# Reshaping a nanobody against RdgC

The target was the bacterial recombination-associated protein RdgC: MTVGREFLTWLWFKSEERNGMIRIPGGSESEVVFVRRLVLEAGEGEYAETVVCQGLHADLKEGKEALRQGKKITAARLRMAHDKAEWEFTFKADRFHFQSMKLPSVAESEGEETDREGQILERIYLIEKAAGMMDQLFRSFLDLRLSDGWGNEQTRLQKWIAQANAD

The starting binder was a nanobody: EVQLVESGGGVVQPGGSLRLSCVASRIVSNIEVAAWYRQTPGNQRDWLATIRKNDEKYYADSVKGRFTVSRDNAKNTVYLQMNSLRPEDTALYYCRDVARLYWGQGTLVTVSS

This is the structural model for those sequences.
Amino acid sequence: MTVGREFLTWLWFKSEERNGMIRIPGGSESEVVFVRRLVLEAGEGEYAETVVCQGLHADLKEGKEALRQGKKITAARLRMAHDKAEWEFTFKADRFHFQSMKLPSVAESEGEETDREGQILERIYLIEKAAGMMDQLFRSFLDLRLSDGWGNEQTRLQKWIAQANAD
Amino acid sequence: EVQLVESGGGVVQPGGSLRLSCVASRIVSNIEVAAWYRQTPGNQRDWLATIRKNDEKYYADSVKGRFTVSRDNAKNTVYLQMNSLRPEDTALYYCRDVARLYWGQGTLVTVSS
Repeated sequence: MTVGREFLTWLWFKSEERNGMIRIPGGSESEVVFVRRLVLEAGEGEYAETVVCQGLHADLKEGKEALRQGKKITAARLRMAHDKAEWEFTFKADRFHFQSMKLPSVAESEGEETDREGQILERIYLIEKAAGMMDQLFRSFLDLRLSDGWGNEQTRLQKWIAQANAD
Repeated sequence: EVQLVESGGGVVQPGGSLRLSCVASRIVSNIEVAAWYRQTPGNQRDWLATIRKNDEKYYADSVKGRFTVSRDNAKNTVYLQMNSLRPEDTALYYCRDVARLYWGQGTLVTVSS
């Protein structure tokens, strides 16, 4: 079982509900928006049904129809912003895997080895930062998922799924 | 809003030493990752050193063995100890908060006879 599918589906709901502004533990808010591509699946093994929503925002709107059919998000393209930093990446729910990460801008330099090393170090840290923020969001989801409040949240999630998309 | 404030620049003879400091002016938490850069006229900034929250340190080959980066979390301050200074170390030195993507305004170091 991959609780990550429930997490991404819930995260999309929270993102839409909060106009992209989600509080990460530690008191800071971050922008988390689903963009350009979703992969949704239902079932296990030979029963899996897969829907890929891709392209401009209209295709992502059809992702709610897949949710209404009982599918959950297994991969999504996310745009995440915190302070002045903005990331964009594909997140895979089953293994908490990142793909095609676009990092915030790093310091430019003219030197060869020395300047490339500094840029590499900044890139590594920025990757780790994005992973840490997603981990904190996931931990917040787990806390809620295992709490007395989950019943209410699940009801709100199902109501949101049942609603028609606004154009 | 948040400003990094460098200090400790000045004029020094070749072979001398200086210690630069960097502190954030409006800060609620420690600097997670700091880097030092320098810039000479007509050039982009050159990376010198990085120090991470876990105290892991990295240096450019041009300064390895001469410069030491360090931090004092109680003062939320990052330092660059520069030893065996050479005329080619003359530059404007910048502190950078990598996590927040901030630059300081720089402190001038002049190494001359």

The target site centred on a helix presenting L121 and Y125 among the charged E122, E128 and K129, flanked by segments around K84 and P104 to E110. Residues are numbered sequentially along each chain, without an antibody scheme. All structures and outcomes were computed, not measured.

## E56S, Y58R and A99L

In the starting binder, the initial working design, Y58 of CDR2 touched target L121 and A99 of CDR3 touched target Y125, while E56 had no steady partner. The mutant's predicted affinity came out behind. It could not be placed reliably, and no single replacement could be blamed.

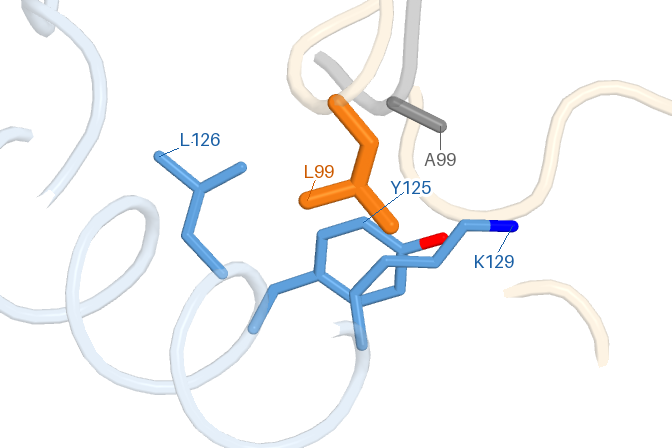
A99L overlaid on the earlier pose near target Y125, L126 and K129, with the old side chain gray, the new orange and the target blue. The close-ups each come from a single predicted structure, whose polar contacts are dashed; a bond that most other predictions lack is treated as absent in the text.

## E32L

Binder E32, in CDR1, hydrogen-bonded to target Y125 and formed a salt bridge with target K129. Leucine was predicted to reduce affinity sharply. No dependable pose emerged, plausibly because a hydrocarbon side chain could make neither polar interaction.

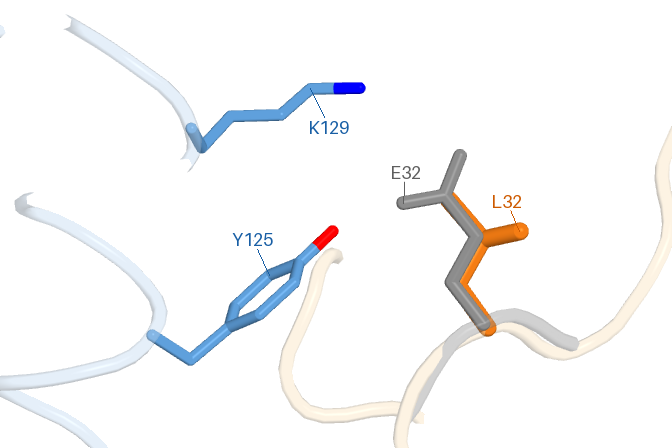
E32L overlaid on the earlier pose, beside target Y125 and K129.

## R52E, Y59V and R96T

Binder R52 (CDR2) and R96 (CDR3) formed salt bridges with target E128 and E122 respectively, while Y59 grazed target E117. The modelled complex was likely far looser, and its geometry was uncertain. Removing two positive charges facing glutamates, and making one negative, may have spoiled the charge match.

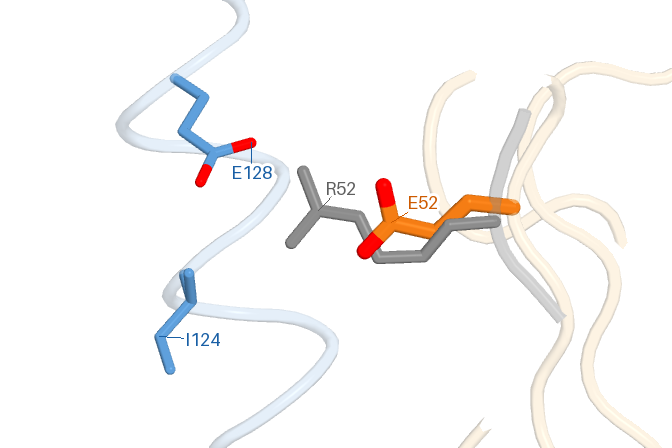
R52E overlaid on the earlier pose, near target I124 and E128.

## L101Q

Binder L101, in CDR3, rested against target A85. With glutamine, predicted affinity rose, and this mutant became the working design. Q101 touched target K84, A85 and P104 and hydrogen-bonded to the S105 backbone, suggesting that an amide suited this loop's available peptide groups.

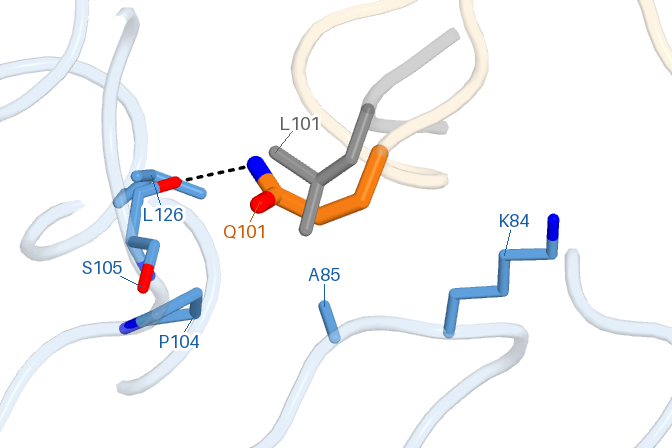
L101Q among target K84, A85, P104 and S105.

## S29T, E32L and Y58S

Binder S29, in CDR1, had no steady contact, whereas E32 held target Y125 and K129 and Y58 met target L121. The computed change in binding was a large decrease, with no reliable pose. E32L had been damaging alone and could have sufficed here.

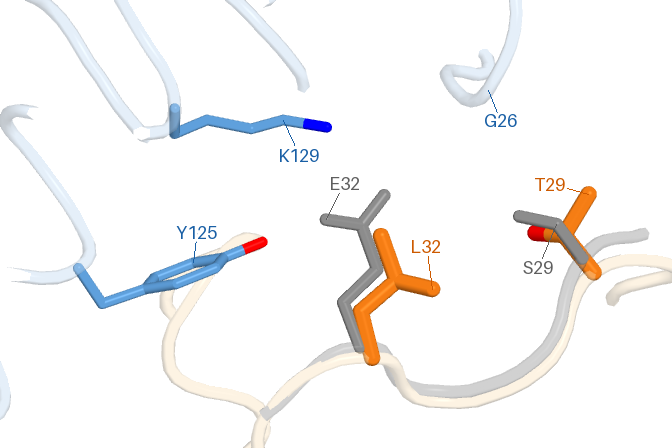
E32L and S29T overlaid on the earlier pose, with target G26, Y125 and K129.

## R100G

Binder R100, in CDR3, formed a salt bridge with target D83 and a backbone hydrogen bond with target K84. The mutant's predicted affinity came out even, so it was not kept. Glycine only brushed target D83, K84 and A85. Perhaps the salt bridge had barely repaid the cost of displacing water.

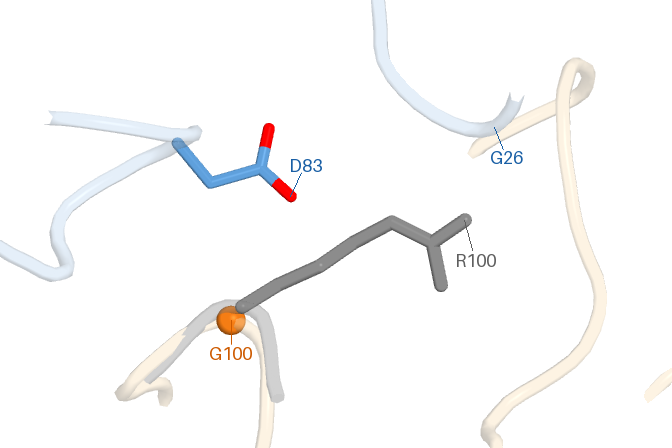
R100G near target G26 and D83.

## V33L, D55G and A99R

Binder V33 (CDR1) and A99 both lay against target Y125, while D55 (CDR2) lacked a steady partner. Together the replacements were predicted to be strongly affinity-reducing. Crowding around that tyrosine was possible, but without a trustworthy pose the cause remained open.

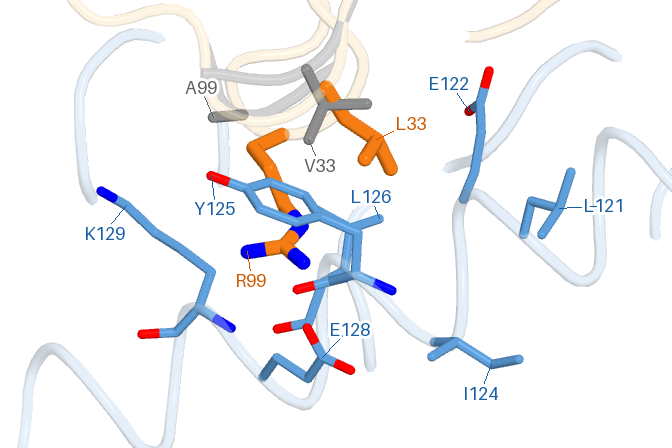
A99R and V33L overlaid on the earlier pose, along target L121, Y125 and K129.

## T50S

Binder T50, in CDR2, only grazed target L121. The modelled complex with serine was likely no different in strength, and threonine stayed. S50 made no steady contact, suggesting that the missing methyl group had contributed little.

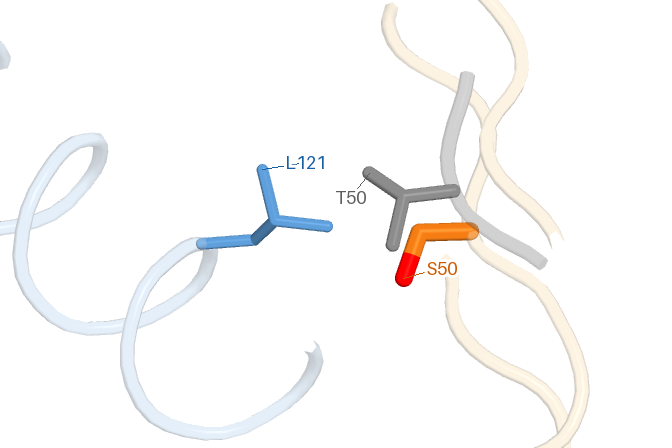
T50S beside target L121.

## Y102N

Binder Y102, in CDR3, lay against target D83 and K84. With asparagine, predicted affinity stayed where it was, as did the working design. N102 had no steady partner, although a new salt bridge from binder E1 to target K84 may have compensated.

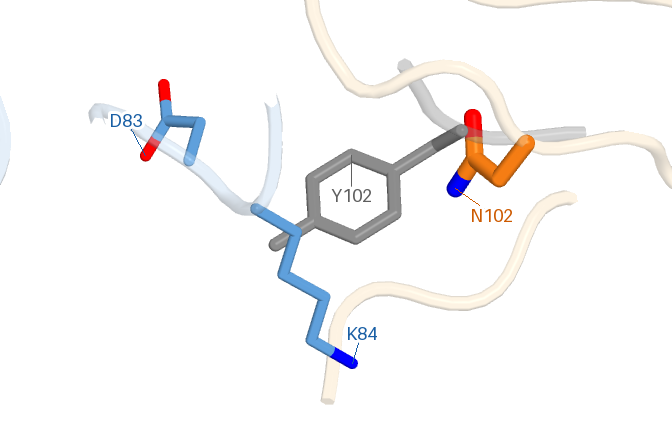
Y102N beside target D83 and K84.

## V33W, R96N and Q101I

Binder V33 touched target Y125, R96 paired with target E122, and both R96 and Q101 hydrogen-bonded to the target S105 backbone. Computed binding showed a large decrease, and the pose was unresolved. Lost polar bonds, tryptophan's bulk or both could have been responsible.

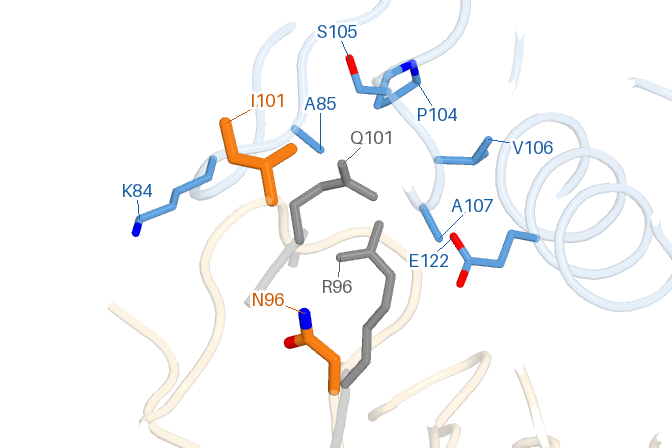
Q101I and R96N overlaid on the earlier pose, near target K84, S105 and E122.

## Q101M

Binder Q101 nestled against target K84, A85 and P104 while bonding to the S105 backbone. Methionine came out behind in predicted affinity. It touched all four residues but lacked the hydrogen bond, as leucine had, so the amide probably supplied something packing could not.

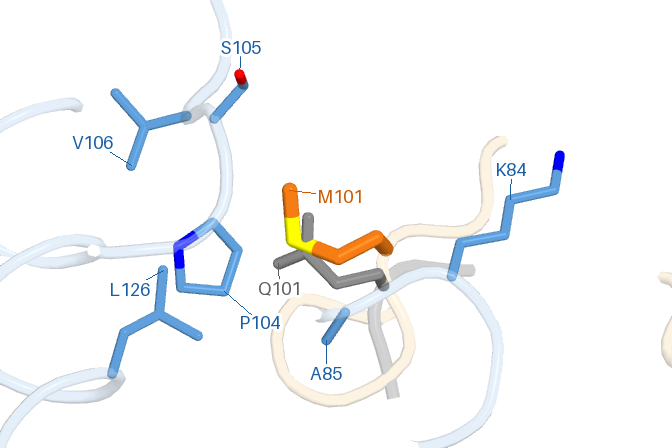
Q101M among target K84, A85, P104 and S105.

## V33M, Y58N and R100G

Binder V33 touched target Y125, Y58 touched target L121, and R100 engaged target D83 and K84. This combination was predicted to enhance affinity, and all three replacements entered the working design.

M33 spanned target L121 and Y125, N58 still met L121, and G100 kept the backbone bond to target K84. Binder R52 also gained contact with target Y125. Methionine's flexible reach offered a plausible explanation, especially as R100G alone had been neutral, but its contribution was not isolated.

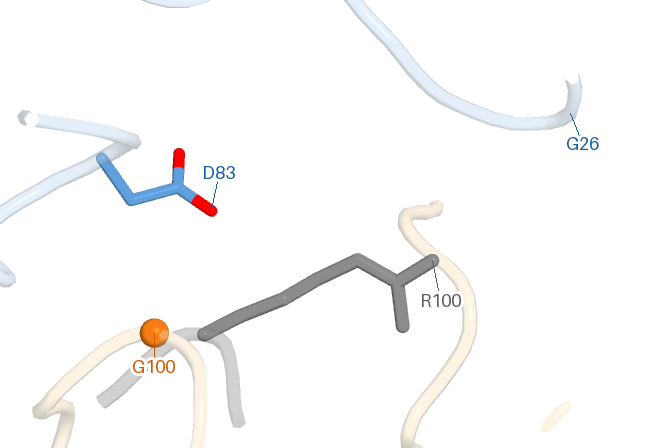
R100G with target G26 and D83.

## A99I

Binder A99 rested on target Y125. The modelled complex bearing isoleucine was likely no tighter or looser, and alanine stayed. I99 additionally reached target K129, but neighbouring binder V98, G100 and Y102 each lost a contact, possibly cancelling the gain.

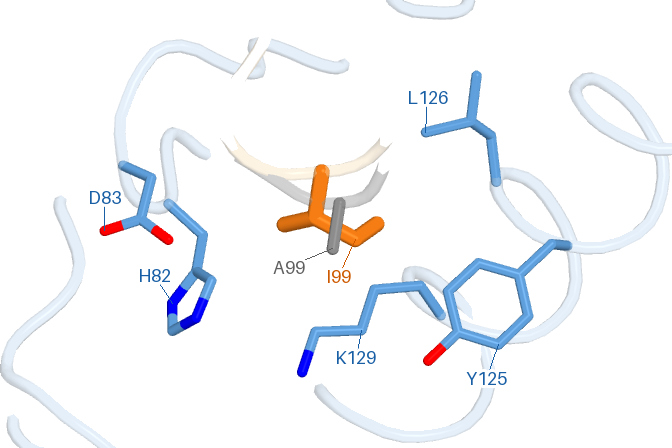
A99I near target D83, Y125 and K129.

## E32Y

Binder E32 lay against target Y125, hydrogen-bonded to it and paired with K129. With tyrosine, predicted affinity fell steeply. The ring still touched target Y125, but both polar bonds vanished and the binder shifted, separating its framework Y37 from target A107 and E122. As with leucine, losing the carboxylate seemed to remove an anchor.

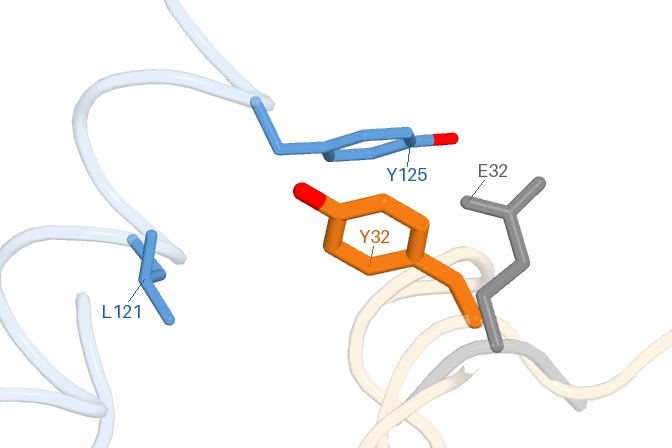
E32Y near target L121 and Y125, with the old binder overlaid on the new pose.

## A99G

Binder A99 presented its methyl group to target Y125. The computed change in binding was an increase, and glycine joined the working design. G99 only skimmed target A85, W87, Y125 and K129, so contacts did not explain the gain. Glycine may have let CDR3 adopt a less strained backbone.

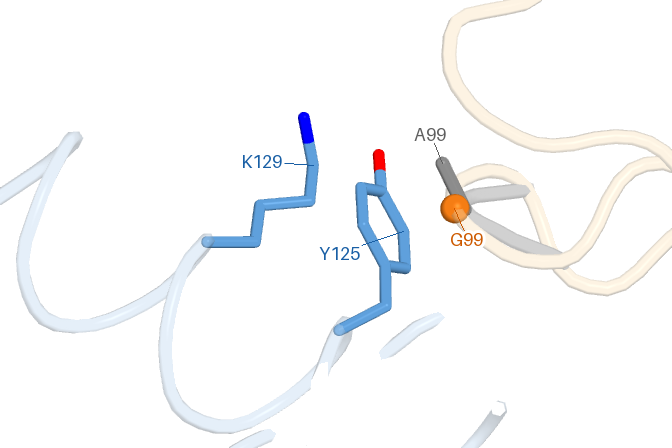
A99G beside target Y125 and K129.

## R26H, T50I and G99D

Binder R26, in CDR1, had no steady partner, T50 grazed target L121, and G99 skimmed the surface around target Y125. Predicted affinity came out far behind. Yet I50 packed against target L121, and D99 gained a hydrogen bond to target Y125 and a salt bridge with K129, while H26 remained unengaged. These contacts did not explain the loss, though burying aspartate near binder E32 might have been costly.

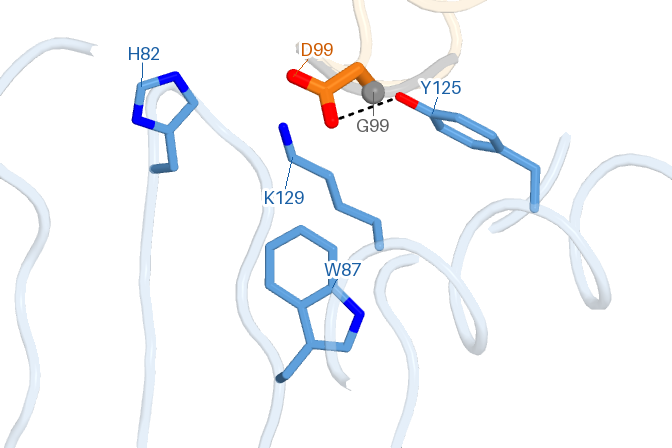
G99D among target H82, W87, Y125 and K129.

## R96T

Binder R96 paired with target E122, touched A107 and bonded to the S105 backbone. Threonine alone was predicted to reduce affinity greatly, and no reliable pose was found. A short, neutral side chain presumably could not link the target's helix and loop as arginine had.

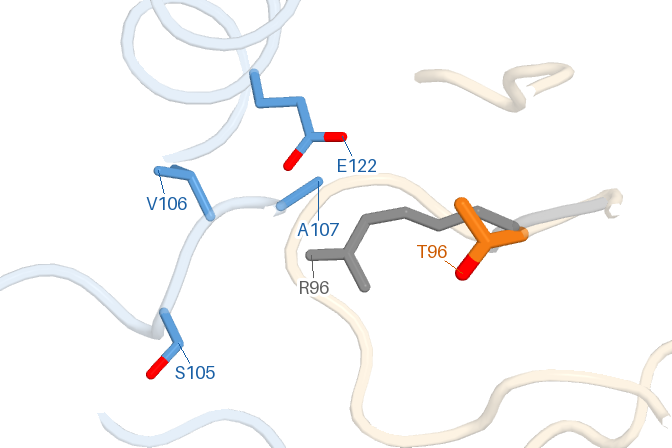
R96T overlaid on the earlier pose, near target S105, A107 and E122.

## M33I

Binder M33 lay across target L121 and Y125. The modelled complex with isoleucine was likely looser, so methionine stayed. Like the original valine, I33 touched only target Y125, suggesting that these shorter, branched side chains lacked the necessary reach.

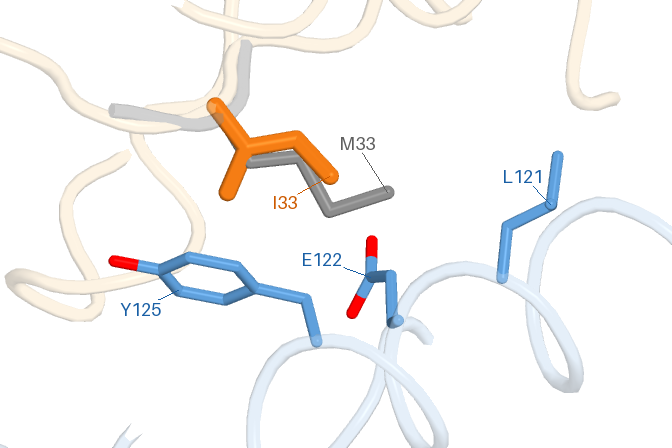
M33I beside target L121, E122 and Y125.

## The final design and what the predictions favor

The best design carried V33M, Y58N, A99G, R100G and L101Q: EVQLVESGGGVVQPGGSLRLSCVASRIVSNIEMAAWYRQTPGNQRDWLATIRKNDEKNYADSVKGRFTVSRDNAKNTVYLQMNSLRPEDTALYYCRDVGGQYWGQGTLVTVSS

Its predicted binding was far better than that of the starting nanobody, although confidence in the modelled interface was only moderate.

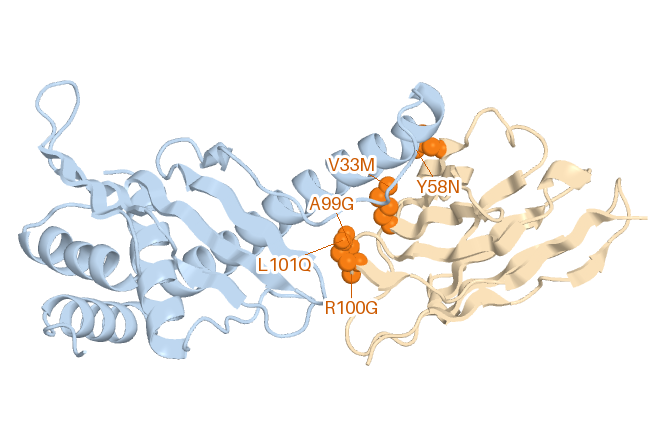
The final complex, with the target pale blue, the binder pale orange and the changed side chains as orange spheres.

The predictions favored a binder that covered target L121 and Y125 and matched the charges around them. The clearest anchors were binder E32, an acid facing target Y125 and K129, and binder R96, a long cation joining target E122 to the S105 backbone. Binder position 33 did best with a long, flexible hydrophobic side chain, 101 with a hydrogen-bonding amide, and 99 with glycine. Binder R52 paired with target E128 but was never replaced alone, and framework Y37, W47 and W103 made contacts whose importance went untested.

Binder positions 50, 100 and 102 tolerated the smaller residues tried there. The predictions argued against neutralizing either anchor, using isoleucine at 33 or trading the amide at 101 for a nonpolar group. They also gave little reason to add contacts for their own sake, since no mutant with a larger residue at 99 improved predicted binding.